Designing a nanobody against Neurospora crassa Tim50

The target is the FCP1 homology domain of the mitochondrial import inner membrane translocase subunit Tim50: SFERPYTLCISLEDMLVHSEWTRDHGWRLAKRPGVDYFLRYLSQYYEIVLFTSVPFANAEPIVRKMDPYRFIMWPLFREATKYKDGEIVKDLSYLNRDLSKVIIIDTDPKHVRAQPENAIVLPKWKGDPKDTELVSLVPFLEFI

The starting binder is a nanobody of 124 residues: DVQLVESGGGLVQPGGSLRLSCAASGFSISDYSMSWFRQAPGKEREFIGAISSDGGLTYYAVSEKGRFTISRDNSKNTLYLQMNSLRPEDTAVYYCAAFNVFDEGDTWRIVGYWGQGTLVTVSS

The two are predicted to dock like this:
Amino acid sequence: SFERPYTLCISLEDMLVHSEWTRDHGWRLAKRPGVDYFLRYLSQYYEIVLFTSVPFANAEPIVRKMDPYRFIMWPLFREATKYKDGEIVKDLSYLNRDLSKVIIIDTDPKHVRAQPENAIVLPKWKGDPKDTELVSLVPFLEFI
Amino acid sequence: DVQLVESGGGLVQPGGSLRLSCAASGFSISDYSMSWFRQAPGKEREFIGAISSDGGLTYYAVSEKGRFTISRDNSKNTLYLQMNSLRPEDTAVYYCAAFNVFDEGDTWRIVGYWGQGTLVTVSS
């Protein structure tokens, strides 16, 4: 069977989507520009794993809407994180993978402190519809 | 009007069982992810588990592994939580919730409904 050599873990909130409360329309959720392209294209090179601190109950409907073609191989939610010193930790040893072939992209260095050398920490996306940062990552991730 | 109403709570001895129900009115649960939460006094609301809209996928909090079972009957518009081997630390108000994401213009809208809760007390 086919197996991708690398695993790409990526967070959800303020990385792929952004939610905010509005007076007129309640909670709104925006998809970051380029998410569809990012997932579709990189799924050819990576086993894509969603690793989010958002609980399953809140995140599952979002993931189903955002990724209808199931490019994300398996989602990991808040329930798969560890809790140390009052902060969540996304421990990559949970994946049972060769960590030299795992990349994790997150917005908070504390979340990825278990294996910081595997982490790419990026600024939170706050809903700017003209953002190009996600698409700009594709060439970098393609060469790894 | 949209409403989720939990029932089946009460006083039960340690080791006992309870089945909670959550009846929806004003909307169909068939398109919603349904979940159970609980909140003990002085603590944050804790996720128990969830079930996908068609019932094909269920997820449980690690701490609840093996004791609780979530099911749904879309024809009765009702969600269930079967709780077995109850312990004093299971004492809490239990809430059901329904979540979906809808298209709205160029963005999405998160819709969440919560019930009022039902009290479960596990005490000898």
């Amino acid at each position: 069977s086919f197996e991708r050599p690398y695993t790409l873990c990526i967070s959800l909130e303020d990385m792929l989507v952004h939610s905010e409360w509005t007076r007129d329309h309640g909670w709104r959720l925006a998809k970051r520009p380029g998410v569809d392209y990012f997932l579709r294209y990189l799924s050819q090179y990576y086993e894509i794993v969603l690793f989010t601190s958002v609980p399953f109950a809140n995140a599952e409907p979002i993931v189903r809407k955002m990724d209808p073609y199931r490019f994300i191989m398996w989602p990991l939610f808040r329930e798969a994180t560890k809790y140390k010193d009052g902060e969540i930790v996304k421990d990559l040893s949970y994946l049972n993978r060769d960590l030299s072939k795992v990349i994790i992209i997150d917005t908070d260095p504390k979340h990825v402190r278990a294996q910081p050398e595997n982490a790419i920490v990026l600024p939170k996306w706050k809903g700017d519809p003209k953002d190009t940062e996600l698409v700009s990552l594709v060439p970098f991730l393609e060469f790894i | 009007d949209v409403q989720l109403v939990e029932s089946g709570g009460g006083l039960v001895q340690p080791g006992g069982s309870l089945r909670l129900s959550c009846a929806a009115s004003g909307f169909s649960i068939s398109d919603y992810s349904m979940s159970w939460f609980r909140q003990a006094p002085g603590k944050e609301r804790e996720f128990i588990g969830a079930i996908s809209s068609d019932g094909g996928l269920t997820y449980y909090a690690v701490s609840e592994k093996g004791r609780f079972t979530i099911s749904r009957d879309n024809s009765k518009n009702t969600l269930y939580l079967q709780m077995n081997s109850l312990r004093p630390e299971d004492t809490a108000v239990y809430y059901c919730a329904a979540f979906n994401v809808f298209d709205e213009g160029d963005t999405w809208r998160i819709v969440g409904y919560w019930g009022q809760g039902t009290l479960v007390t596990v005490s000898s």

The target site has a helical part (F56, A57, N58, E60, P61, I62, R64, K65, M66, E79), a strand part (V17 and W27 through K31) and the loop residue F77. Numbering runs sequentially along each chain and follows no antibody scheme. Each round mutates the best binder so far, the incumbent, and is judged against it. All structures and binding effects here are computed rather than measured, so they may be mistaken.

Round 1. Does the variant with V101->I and E104->D, both in CDR3, hold the target more tightly?

Result: Seemingly not; its predicted grip loosens. In the incumbent, V101 sits against target P61, I62 and K65, while E104 forms a salt bridge with target R28. The variant cannot be placed reliably. Isoleucine may crowd the helix, or the shorter aspartate may reach R28 poorly, but the two effects cannot be separated.

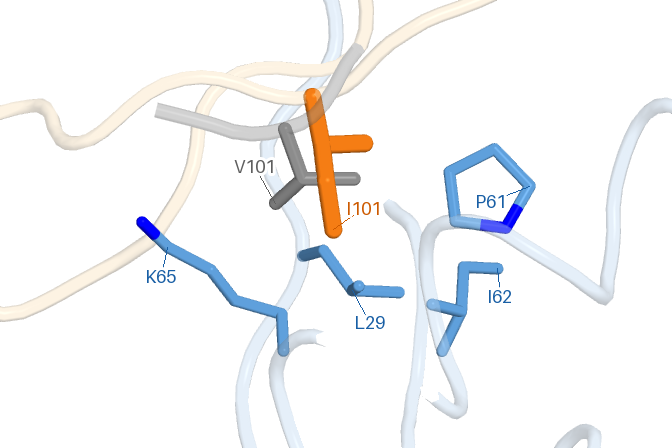
V101->I beside target L29, P61, I62 and K65, with the old side chain gray, the new one orange and target residues blue. In every panel, a dashed line is a polar contact in that particular model; a bond that most other predictions lack is treated as absent in the text.

Round 2. Does S33->V in CDR1 give better affinity than the incumbent has?

Result: Yes, predicted affinity improves, and the mutation is kept. Serine only grazes target E60 and P61, whereas valine rests against both and against A57. A small, branched, nonpolar side chain probably fills the space over this helix better.

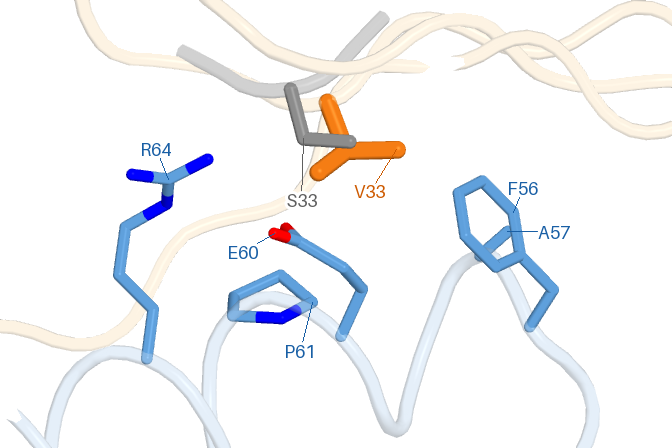
S33->V with target F56, A57, E60, P61 and R64.

Round 3. What is the effect of F102->Y in CDR3 on binding?

Result: Probably negative, by prediction, so the incumbent stays. Either ring just brushes target K65, which leaves the outcome unexplained locally. Elsewhere, binder V33 loses touch with target E60, Y59 with target E79, and E104 gives up its backbone hydrogen bond to target R28.

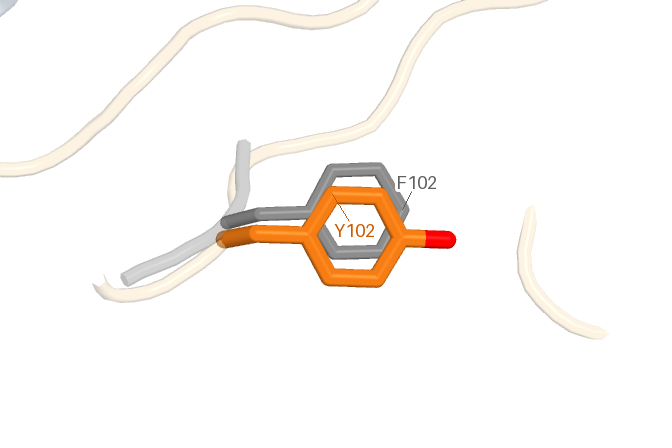
F102->Y, with no target residue near enough to draw.

Round 4. Is there reason to worry about binding with Y59->A in CDR2 and E104->M in CDR3?

Result: Yes, binding is predicted to worsen, and both are dropped. Alanine still meets target F56 but no longer reaches E79. Methionine lies against target R28 without glutamate's salt bridge or its hydrogen bonds to R28 and H25. Either loss could be responsible.

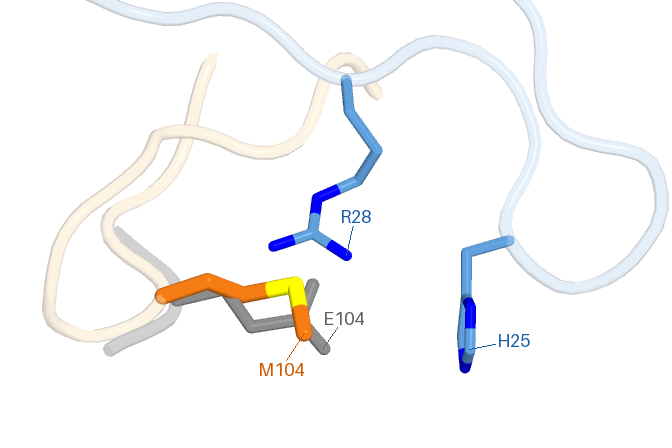
E104->M beside target H25 and R28.

Round 5. Is the variant with T107->I in CDR3 a stronger binder than the incumbent?

Result: No, it is predicted to be weaker, and threonine stays. Isoleucine lacks the hydroxyl that hydrogen-bonds to target R28, but with no dependable model of the new complex, the cause is uncertain.

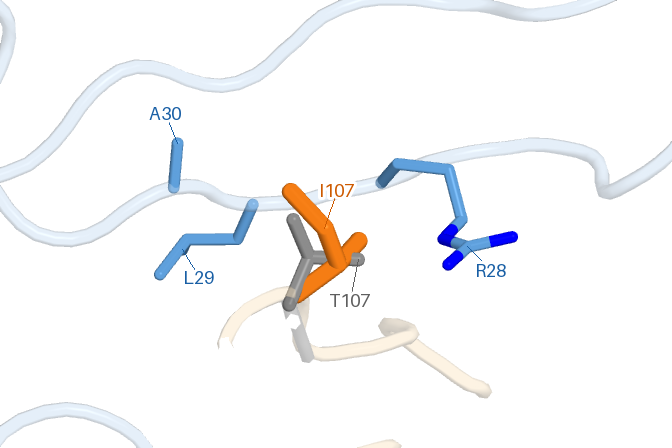
T107->I near target R28, L29 and A30.

Round 6. If the binder carried D103->E in CDR3, would its binding get stronger?

Result: No, binding is expected to stay about the same, and the incumbent stands. The salt bridge to target K65 becomes a simple packing contact, while binder V33 and F99 gain contacts along target F56 to N58. These changes may offset each other.

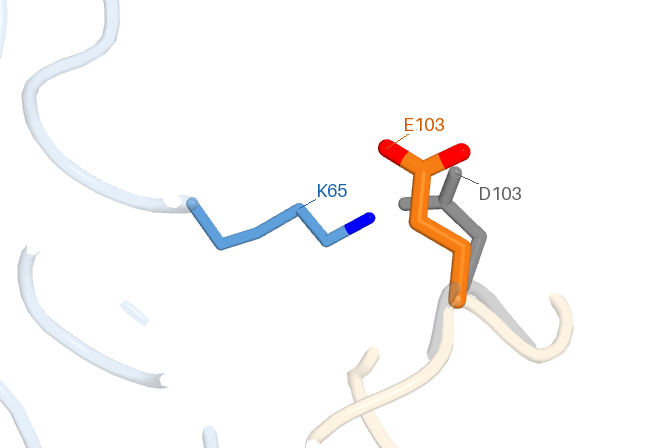
D103->E next to target K65.

Round 7. Does the T107->G variant hold on to the target more tightly?

Result: Seemingly yes; its modelled grip tightens, and it becomes the incumbent. Glycine gives up the hydrogen bond to target R28 and only skims R28 and L29. Binder F99 now meets target N58 and P61, though V33 leaves target E60. The hydrogen bond appears dispensable, and glycine may let this version of CDR3 settle more comfortably.

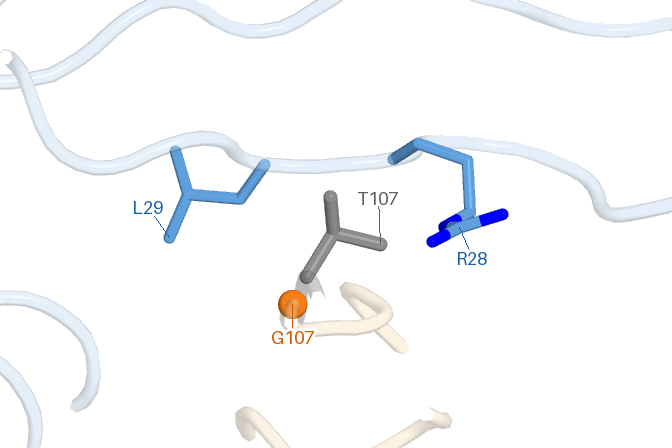
T107->G beside target R28 and L29.

Round 8. Does V33->S, restoring the original CDR1 residue, give better affinity?

Result: No, computed affinity is poorer, so valine remains. Serine keeps contact with target P61 but loses A57, and binder F99 comes away from target N58 and P61. A new salt bridge from binder D54 to target R64 apparently cannot compensate. This agrees with round 2.

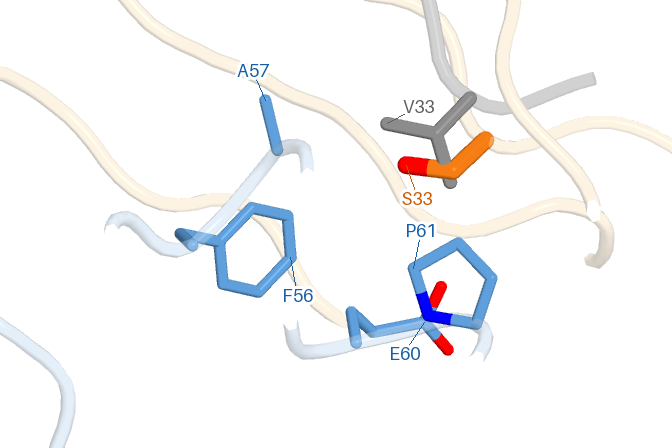
V33->S with target F56, A57, E60 and P61.

Round 9. What is the effect of S35->W in CDR1 on binding?

Result: Strongly negative in the prediction, and the mutation is discarded. Serine makes only glancing contact with target A57, and the tryptophan variant finds no convincing placement. There is probably too little room for so large a ring.

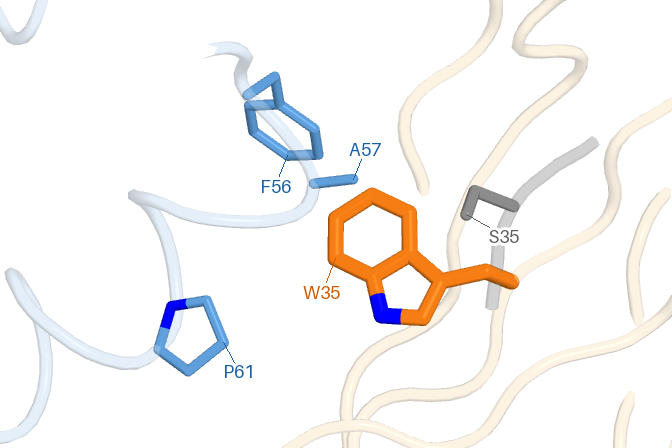
S35->W near target F56, A57 and P61.

Round 10. Should we be concerned about what I110->R in CDR3 does to binding?

Result: A little; binding is predicted to worsen slightly, so the incumbent holds. Arginine keeps the backbone hydrogen bond with target W27 and the packing against W27 and L29, and adds a hydrogen bond to target S19. Contacts shift elsewhere, with binder F99 leaving target N58 and P61 for A57. A charge beside this nonpolar patch may cost more than the new bond returns.

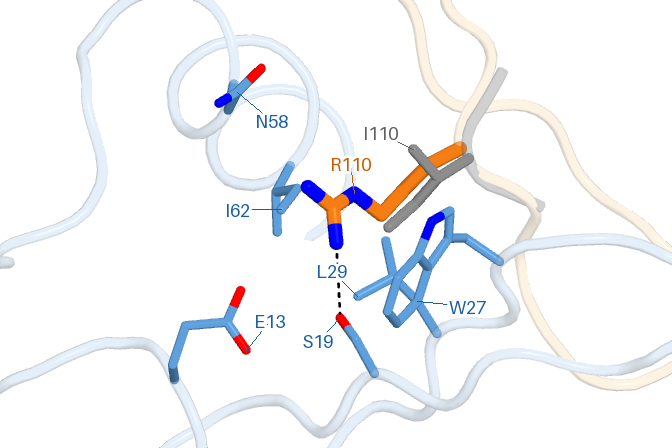
I110->R among target residues including S19, W27 and L29.

Round 11. Is the I110->P variant a stronger binder than the incumbent?

Result: Yes, it is predicted to be stronger and is carried forward. Proline has no backbone NH, and the hydrogen bond with target W27 disappears, but its ring lies against W27, R28 and L29. Binder D106 also gains a salt bridge to target R28. Proline plausibly stiffens the loop in a useful shape while keeping the contact nonpolar.

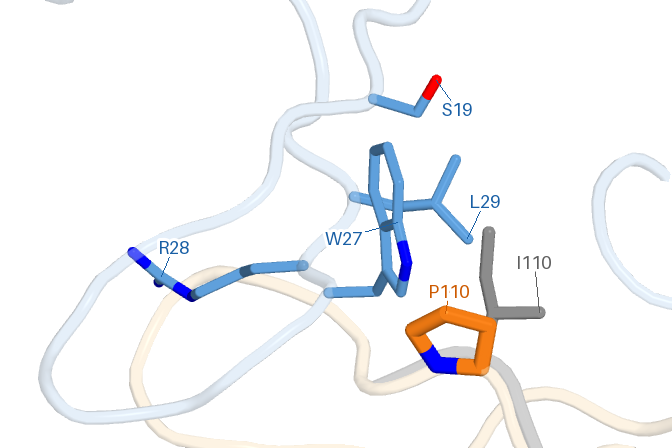
I110->P with target S19, W27, R28 and L29.

Round 12. If the binder carried S53->W in CDR2 and W108->F in CDR3, would binding get stronger?

Result: Yes, it is expected to strengthen, and both are kept. W53 leans on target R64, which serine hardly reaches, and aromatic rings generally pair well with arginine. F108 preserves the backbone hydrogen bond with target L29 and the contacts with L29, K31, K65 and M66. The gain comes despite lost salt bridges at binder D103 and D106, and this round cannot say which mutation supplies it.

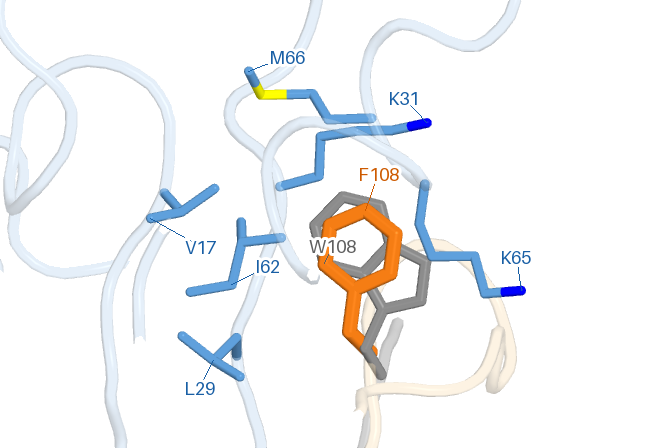
W108->F among target V17, L29, K31, I62, K65 and M66.

Round 13. Does the G107->V variant grip the target more tightly?

Result: Seemingly yes, by a slight predicted margin, making it the incumbent. Valine rests on target R28, where glycine only brushes the strand. Elsewhere, binder D31 gains salt bridges to target R64 and K65, and N100 a hydrogen bond to K65, so part of the benefit may be indirect.

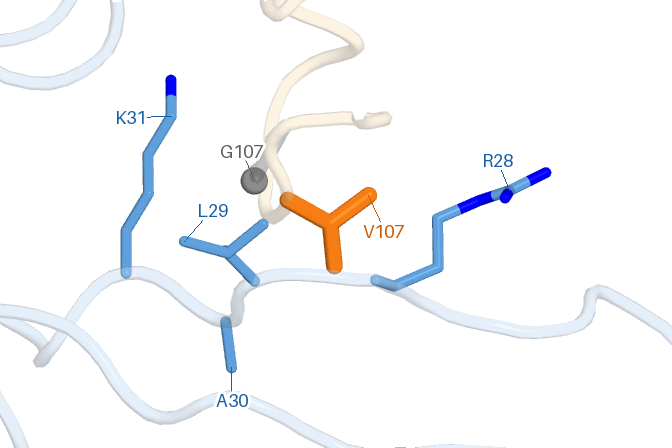
G107->V along target R28, L29, A30 and K31.

Round 14. Does V107->I give better affinity than the incumbent has?

Result: No, predicted affinity is about equal, and valine stays. Isoleucine reaches target L29 as well as R28, to no clear benefit. It fares poorly against threonine in round 5 yet is tolerated here, perhaps because the intervening mutations, including those at binder positions 108 and 110, change how the loop sits.

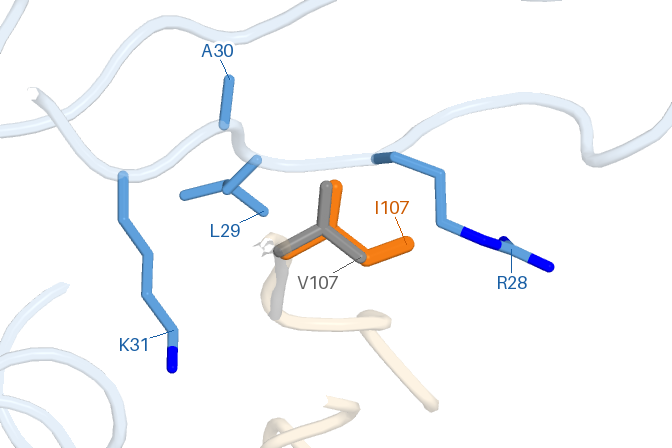
V107->I along target R28, L29, A30 and K31.

Round 15. What does F108->W do to binding?

Result: The predicted effect is negative, so phenylalanine remains. In the incumbent, F108 also reaches target V17 and I62. Tryptophan loses both contacts, and binder D31 loses its salt bridges. The smaller ring seems to fit this pocket better. This isolates a benefit for F108 in the present design, while the contribution of W53 remains untested.

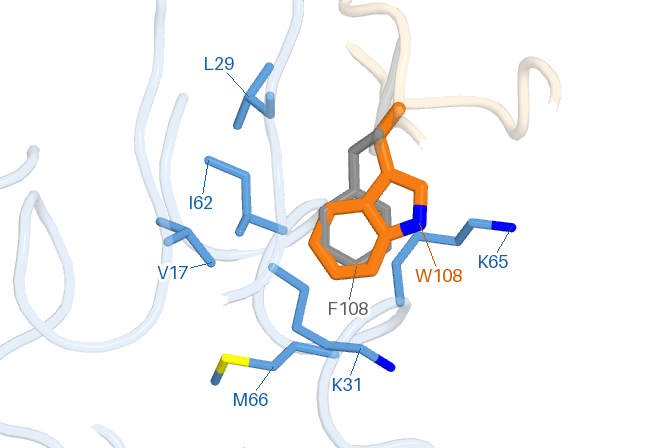
F108->W among target V17, L29, K31, I62, K65 and M66.

Round 16. Is F99->T in CDR3 any cause for concern about binding?

Result: No, predicted binding is about unchanged, and the incumbent is retained. Ring contacts with target N58 and P61 give way to a hydrogen bond to the backbone of target A57, apparently an even trade.

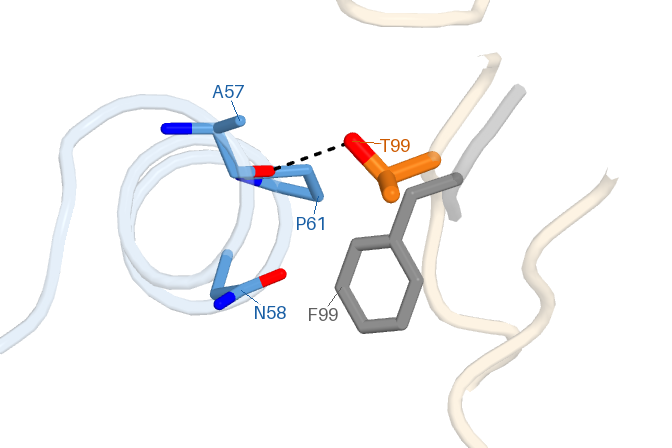
F99->T beside target A57, N58 and P61.

The best design is the incumbent from round 13, which is predicted to bind far better than the start and has a confidently modelled interface. It carries S33->V, S53->W, T107->V (by way of glycine), W108->F and I110->P.

Its sequence is: DVQLVESGGGLVQPGGSLRLSCAASGFSISDYVMSWFRQAPGKEREFIGAISWDGGLTYYAVSEKGRFTISRDNSKNTLYLQMNSLRPEDTAVYYCAAFNVFDEGDVFRPVGYWGQGTLVTVSS

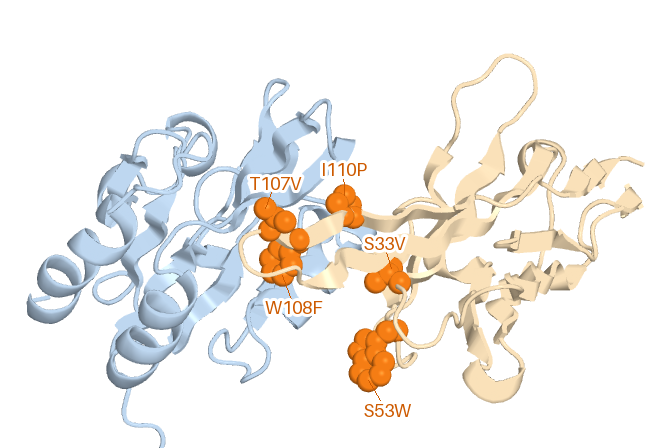
The whole final complex, with the target pale blue, the binder pale orange and side chains that differ from the start as orange spheres.

What does this target want from a binder? Along the target strand, the predictions favor a CDR3 with well-fitted nonpolar side chains. Phenylalanine at 108 occupies the pocket lined by target V17, L29, I62 and M66 and pairs its backbone with L29. Proline at 110 covers target W27 and L29. With these in place, valine or isoleucine suits 107. E104 supplies a salt bridge to target R28 and seems worth keeping, although it is only ever replaced alongside another mutation.

On the helical side, the predictions favor valine at binder position 33, over target A57 and P61. The best design also sets V101 against target P61 and I62, Y59 against target F56, F77 and E79, and W53 and the acidic D31 against target R64, though their separate contributions are unknown. Binder position 99 tolerates threonine, and 103 tolerates glutamate.

In the binder, the predictions disfavor tryptophan at 35 most strongly, and also tryptophan at 108, serine at 33, probably tyrosine at 102 and, slightly, arginine at 110. Overall, they reward a snug fit more consistently than an added hydrogen bond or salt bridge.